The starting design is an antibody Fv directed at a helix-turn-helix transcriptional regulator from Corynebacterium diphtheriae.

Target: MEKGETTLAKITKNAPTVARALELKPQQSFEELLRTTGLSQGQLKFALDKLQAVGLVVREGGWGVHGTTYHWSAQT

Starting design: VH: QVQLKESGPGLVAPSQSLSITCTVSGFSLTSYNVNWVRQPPGKGLEWLGMINSAGYEFYNSALKSRLSISKDNSKSQVFLKMNSLHTDDTARYYCARASDKGLDYWGQGTTLTVSS VL: DIQMTQSPASLSASVGETVTITCRASGNIYGKLAWYQQKQGKSPQLLVYYADNLADGVPSRFSGSGSGTQYSLKINSLQPEDFGSYYCQHEYLPPHTFGGGTKLEIK

Folding the sequences together gives this model.
Amino acid sequence: MEKGETTLAKITKNAPTVARALELKPQQSFEELLRTTGLSQGQLKFALDKLQAVGLVVREGGWGVHGTTYHWSAQT
Amino acid sequence: QVQLKESGPGLVAPSQSLSITCTVSGFSLTSYNVNWVRQPPGKGLEWLGMINSAGYEFYNSALKSRLSISKDNSKSQVFLKMNSLHTDDTARYYCARASDKGLDYWGQGTTLTVSS
Amino acid sequence: DIQMTQSPASLSASVGETVTITCRASGNIYGKLAWYQQKQGKSPQLLVYYADNLADGVPSRFSGSGSGTQYSLKINSLQPEDFGSYYCQHEYLPPHTFGGGTKLEIK
Repeated sequence: MEKGETTLAKITKNAPTVARALELKPQQSFEELLRTTGLSQGQLKFALDKLQAVGLVVREGGWGVHGTTYHWSAQT
Repeated sequence: QVQLKESGPGLVAPSQSLSITCTVSGFSLTSYNVNWVRQPPGKGLEWLGMINSAGYEFYNSALKSRLSISKDNSKSQVFLKMNSLHTDDTARYYCARASDKGLDYWGQGTTLTVSS
Repeated sequence: DIQMTQSPASLSASVGETVTITCRASGNIYGKLAWYQQKQGKSPQLLVYYADNLADGVPSRFSGSGSGTQYSLKINSLQPEDFGSYYCQHEYLPPHTFGGGTKLEIK
């Protein structure tokens, strides 16, 4: 599946919102994504889980302060 | 049963501040976003802002310097404050729950009149 | 910010006719578009979410369509209870702006 704007919506309805937030500010924590996307915790978790499952988003362990961050796989 | 109800002052003088409380039942504020929408008499709907389930606030860009949204999860209340009121702020003010299905439940609204 | 341009601003039609209301977004909203009906003196009610999904209890004579920046609400076989105002709203990145509305009058 191409990682285009149209194909993102087919993964989950909130994937384009997450993708745009990460495009504007690469590498965000879950908390930062709540602040940039406006999604509820459940909506954001579901979208990130789906994006991770198809390999478009990478979840990375904490940065000295025990935080997990997310970014597009092409950004690593 | 999902319900939302707005409560506000009704009549306020220009330059004063508005406080409206949205009391919700039938859902948790830690699970859903709540939006504020107003409608001037005879006019359309205007999105004012929202507070997401985690407590982050988002505002209408034109009004954001005058708006403040907050909530108390334990009291099931969401608060809208607006400073420096003008007569143009006369409107019906709604709170609404946001879900994956849009703004699926709305309060009845409360009317604010801003008049000298 | 994404702006929503809704047309027409007002519309008159007879019972039994089919009407279409359109909404244009100033940028791609990826189908994150809802339609609301507001009857005079009442709160808005959700009709359509994600461009083409009917909300619970909405009659099948209503349908939504569109993608990208162009969206439409179609009402087949208008009924007297369909008069009122209609609004689109996007729910992509905030702010979640509304269209200017369409007042539907039944002749």

Residues are numbered sequentially along each chain. Heavy-chain CDR-H2 lies against target E31 through Q41, while CDR-H3 reaches K13 and Q43. The light-chain loops cover E5 through R20 and touch T37. All structures and binding outcomes here are computed, not measured. The best design so far, on which each trial builds, is called the parent sequence.

## Trial 1

Light-chain Y30, in CDR-L1, hydrogen-bonds to target E5 and rests against E5 and P16. Is predicted binding enhanced by Y30H?

Result: Yes, enhanced, and the swap is kept. Histidine retains the packing without the hydrogen bond, while heavy-chain D100 gains a bond to target N14. The smaller ring may let the interface settle.

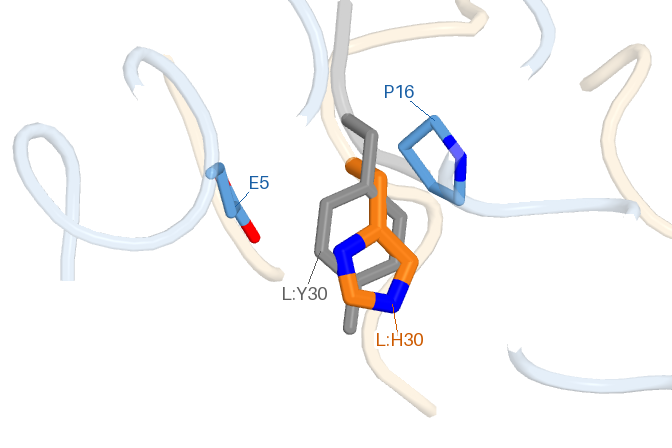
Light-chain Y30H beside target E5 and P16, with the old side chain gray, the new one orange and target residues blue. Each close-up shows one of several predicted models, with close polar atoms joined by dashes; the discussion ignores those that don't recur across predictions.

## Trial 2

Light-chain Y92, in CDR-L3, lies against target P16, T17 and R20. Would Y92F be expected to bind better or worse than the parent sequence?

Result: Better, so F92 stays. The contacts are unchanged and do not explain the gain, though shedding an unpaired hydroxyl may make the ring easier to bury.

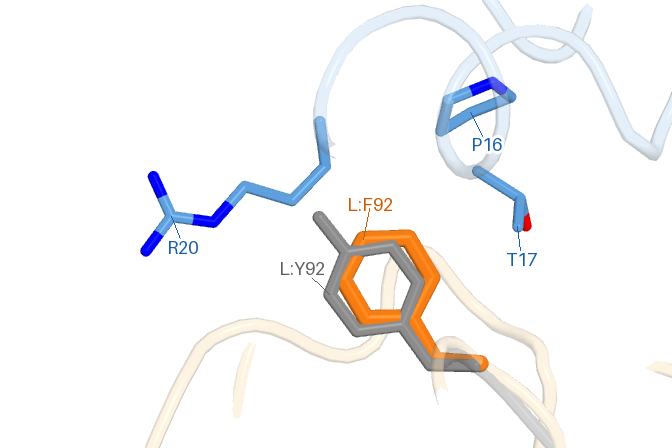
Light-chain Y92F with target P16, T17 and R20.

## Trial 3

Heavy-chain Y56 touches target L34 and hydrogen-bonds to E31 and R35; heavy-chain D100 bonds to N14 and Q43. Light-chain G31 has no lasting contact. Where does heavy-chain Y56I/D100I with light-chain G31R stand in predicted binding?

Result: Far behind the parent sequence, which remains. No reliable pose emerges. Isoleucine cannot supply those hydrogen bonds, but no single swap can be blamed.

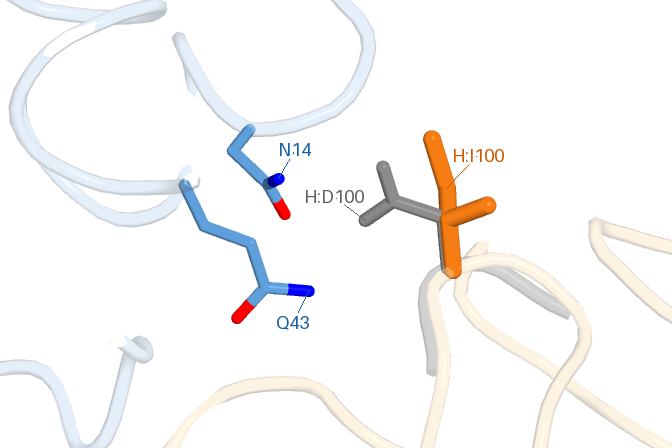
Heavy-chain D100I, overlaid on the parent pose, with target N14 and Q43.

## Trial 4

Heavy-chain S53 touches target S40 and hydrogen-bonds to Q41's backbone and side chain. Light-chain Y50, in CDR-L2, leans on K13. Does heavy-chain S53D with light-chain Y50F leave predicted binding better or worse?

Result: Better, and both carry forward. D53 keeps the backbone bond and packs against S40 and Q41; F50 still meets K13. Heavy-chain Y56 loses its E31 bond. Snugger packing may help, though the swaps' contributions cannot be separated.

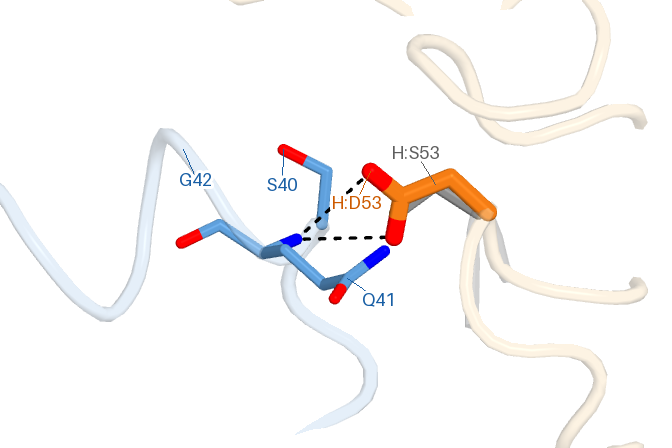
Heavy-chain S53D near target S40, Q41 and G42.

## Trial 5

Heavy-chain A54 touches target Q41, light-chain K32 hydrogen-bonds to N14, and light-chain E91 has no stable partner. Could heavy-chain A54R with light-chain K32N/E91D cost some grip?

Result: No, the predicted grip tightens, and all three are adopted. R54 forms a salt bridge with target E31, touches L34 and bonds to Q41. N32 hydrogen-bonds to target K13, D91 forms a salt bridge with it, and heavy-chain Y56 regains its E31 bond. Better charge matching on both chains probably underlies the joint gain.

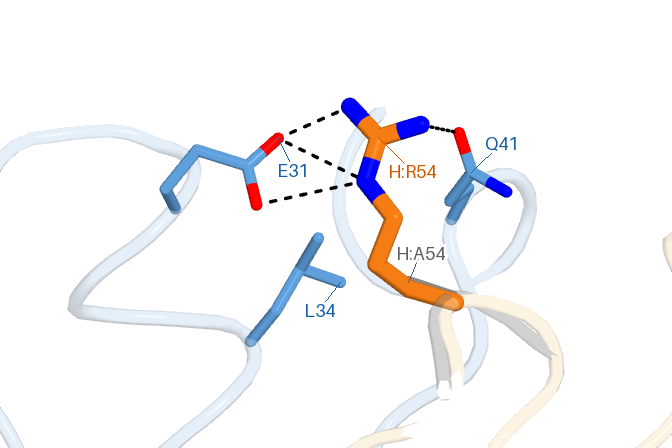
Heavy-chain A54R with target E31, L34 and Q41.

## Trial 6

Heavy-chain F58 covers target R35 and G38; light-chain F92 covers P16, T17 and R20. Does heavy-chain F58V with light-chain F92R enhance predicted binding?

Result: No, it is greatly diminished, and both are dropped. The variant has no dependable pose. Losing two aromatic surfaces, or placing arginine near target R20, could be responsible.

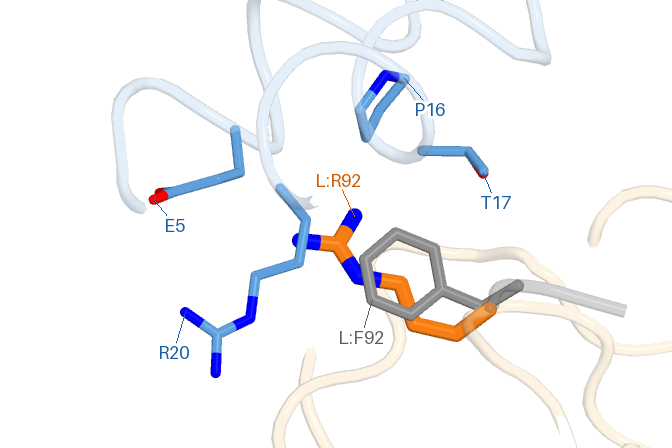
Light-chain F92R, overlaid on the parent pose, with target E5, P16, T17 and R20.

## Trial 7

Light-chain N32 touches and hydrogen-bonds to target K13. Is N32D expected to bind better or worse?

Result: Worse; predicted binding drops, so N32 stays. Aspartate forms a salt bridge with K13 but loses the packing. With light-chain D91 already paired to that lysine, another acid may crowd negative charge.

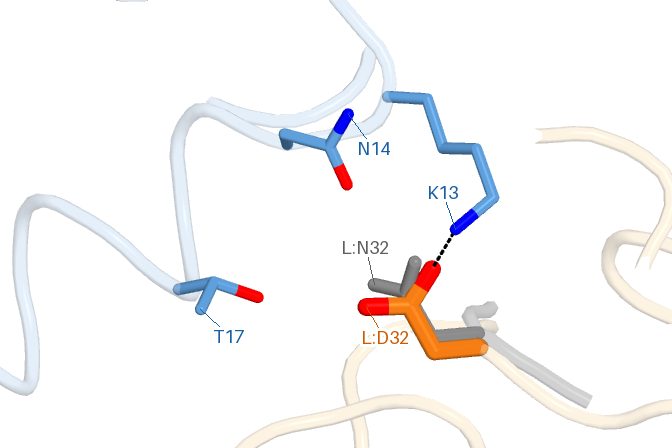
Light-chain N32D near target K13, N14 and T17.

## Trial 8

Heavy-chain N52 hydrogen-bonds to the backbone of target L34 and L39. Heavy-chain F58 meets R35 and G38, and light-chain F50 meets A9 and K13. Where does heavy-chain N52I/F58Y with light-chain F50Y stand against the parent sequence?

Result: Behind in predicted binding, so none is kept. I52 trades its bonds for packing against L34 and G38. Both tyrosines preserve the earlier packing, Y58 adds backbone bonds to L34 and R35, and light-chain H30 gains a bond to E5. Isoleucine may suit this polar backbone poorly, but the cause is not isolated.

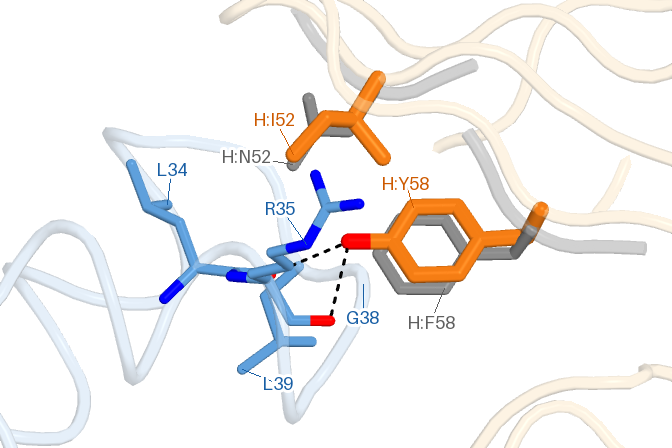
Heavy-chain N52I/F58Y with target L34, R35, G38 and L39.

## Trial 9

Light-chain L93 nestles against target T17, R20 and T37. Does L93M leave predicted binding better or worse?

Result: Neither; it looks about equal, and L93 remains. Methionine keeps T17 and R20 but loses T37, suggesting some latitude in hydrophobic shape here.

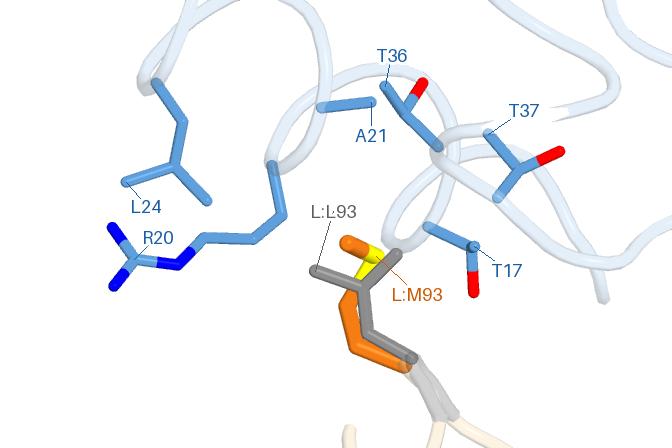
Light-chain L93M with target T17, R20, T37 and their neighbours.

## Trial 10

Heavy-chain Y56 hydrogen-bonds to target E31 and lies along L34 and R35. Could Y56A cost the binder some grip?

Result: No, the predicted grip stays about as before, and Y56 is retained. Alanine touches only R35. The ring may be dispensable because heavy-chain R54 also engages E31 and L34.

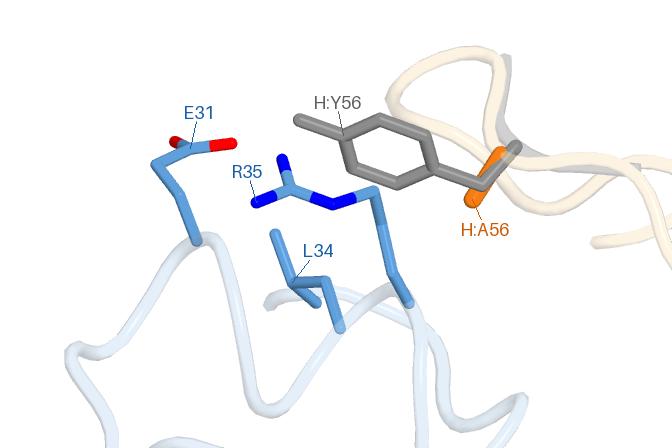
Heavy-chain Y56A with target E31, L34 and R35.

## Trial 11

Heavy-chain N52 bonds to the backbone of target L34 and L39. Is predicted binding enhanced by N52S?

Result: No, essentially unaltered, so N52 stays. Serine makes no persistent contact, which suggests that those bonds add little overall and that their loss alone does not explain trial 8.

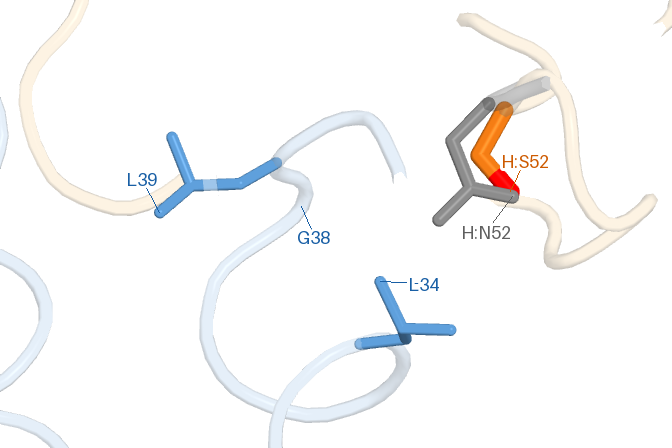
Heavy-chain N52S near target L34, G38 and L39.

## Trial 12

Next to heavy-chain N52 and its backbone bonds, D53 packs against target S40 and Q41 and hydrogen-bonds to Q41. Should heavy-chain N52Y/D53P bind better or worse?

Result: Far worse in the prediction, with no credible pose, and the pair is discarded. Tyrosine may be too bulky where serine fits, or proline may distort CDR-H2 and forfeit the Q41 bonds.

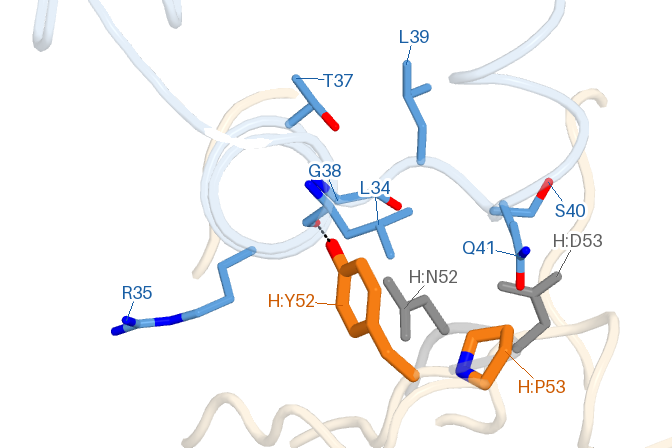
Heavy-chain N52Y/D53P, shown with target L34, R35 and T37 through Q41.

## Trial 13

Light-chain D91 forms a salt bridge with target K13, and light-chain P94 touches T37. Where does D91Q/P94V stand in predicted binding?

Result: Far behind the parent sequence, which is retained. Neither new residue holds a contact. Light-chain L93 also loses T17 and T37, although heavy-chain R54 adds packing against E31. The missing charge, a loosened CDR-L3, or both may account for the drop.

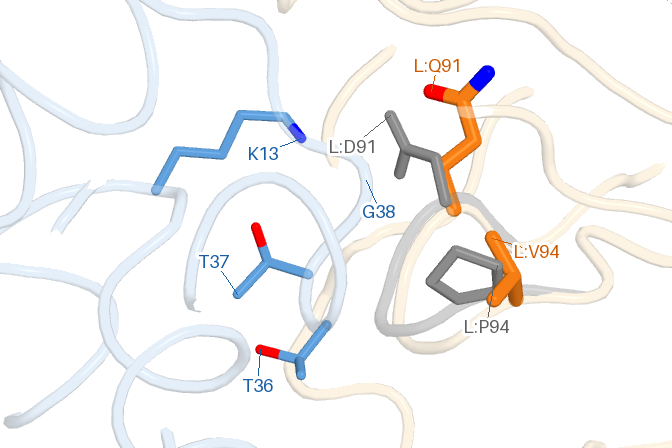
Light-chain D91Q/P94V with target K13, T36, T37 and G38.

## Trial 14

Light-chain F92 rests on target P16, T17 and R20. Does F92P leave predicted binding better or worse?

Result: Much worse, so F92 remains. No trustworthy pose is found. Proline removes the aromatic face and constrains the backbone, and either could disrupt this patch.

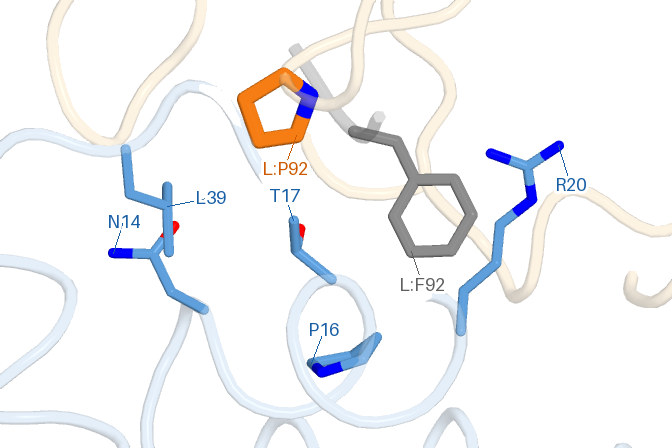
Light-chain F92P, shown with target N14, P16, T17, R20 and L39.

## Trial 15

Heavy-chain S99 only grazes target Q43, while light-chain N32 hydrogen-bonds to K13. Could heavy-chain S99R with light-chain N32M cost some grip?

Result: Yes, the predicted grip loosens sharply, and neither is kept. R99 gains packing and a backbone hydrogen bond with Q43, while M32 leaves K13 for N14 and P16. Heavy-chain D100 loses its K13 contact and its bonds to N14 and Q43. Disruption of that polar network probably outweighs the additions.

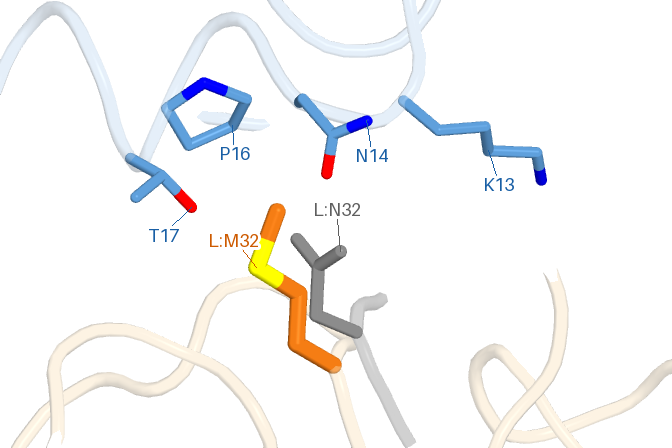
Light-chain N32M with target K13, N14, P16 and T17.

## What the target wants

The best design comes from trial 5 and carries heavy-chain S53D/A54R and light-chain Y30H/K32N/Y50F/E91D/Y92F. It is predicted to bind far better than the start, with a confidently modelled interface.

Final design: VH: QVQLKESGPGLVAPSQSLSITCTVSGFSLTSYNVNWVRQPPGKGLEWLGMINDRGYEFYNSALKSRLSISKDNSKSQVFLKMNSLHTDDTARYYCARASDKGLDYWGQGTTLTVSS VL: DIQMTQSPASLSASVGETVTITCRASGNIHGNLAWYQQKQGKSPQLLVYFADNLADGVPSRFSGSGSGTQYSLKINSLQPEDFGSYYCQHDFLPPHTFGGGTKLEIK

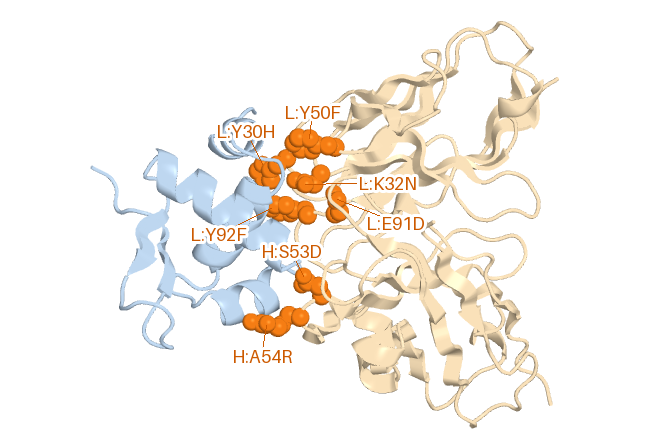
The final complex, with the target pale blue, the binder pale orange and side chains changed from the start as orange spheres.

The predictions favor surrounding target K13 with an acid at light-chain 91, a neutral amide at 32 and a ring at 50, while heavy-chain D100 bonds to N14 and Q43. They favor phenylalanine at light-chain 92 over P16, T17 and R20, with H30 and a hydrophobic residue at 93 alongside. Across target E31 through Q41, they favor heavy-chain D53, R54 and F58, though these were tested only in combinations.

Heavy-chain 56 tolerates alanine, and 52 tolerates serine. The predictions argue most directly against an extra acid at light-chain 32 and proline at 92. They also discourage combinations that put bulk at heavy-chain 52, remove the rings at heavy-chain 58 and light-chain 92, or disturb the polar network around target K13.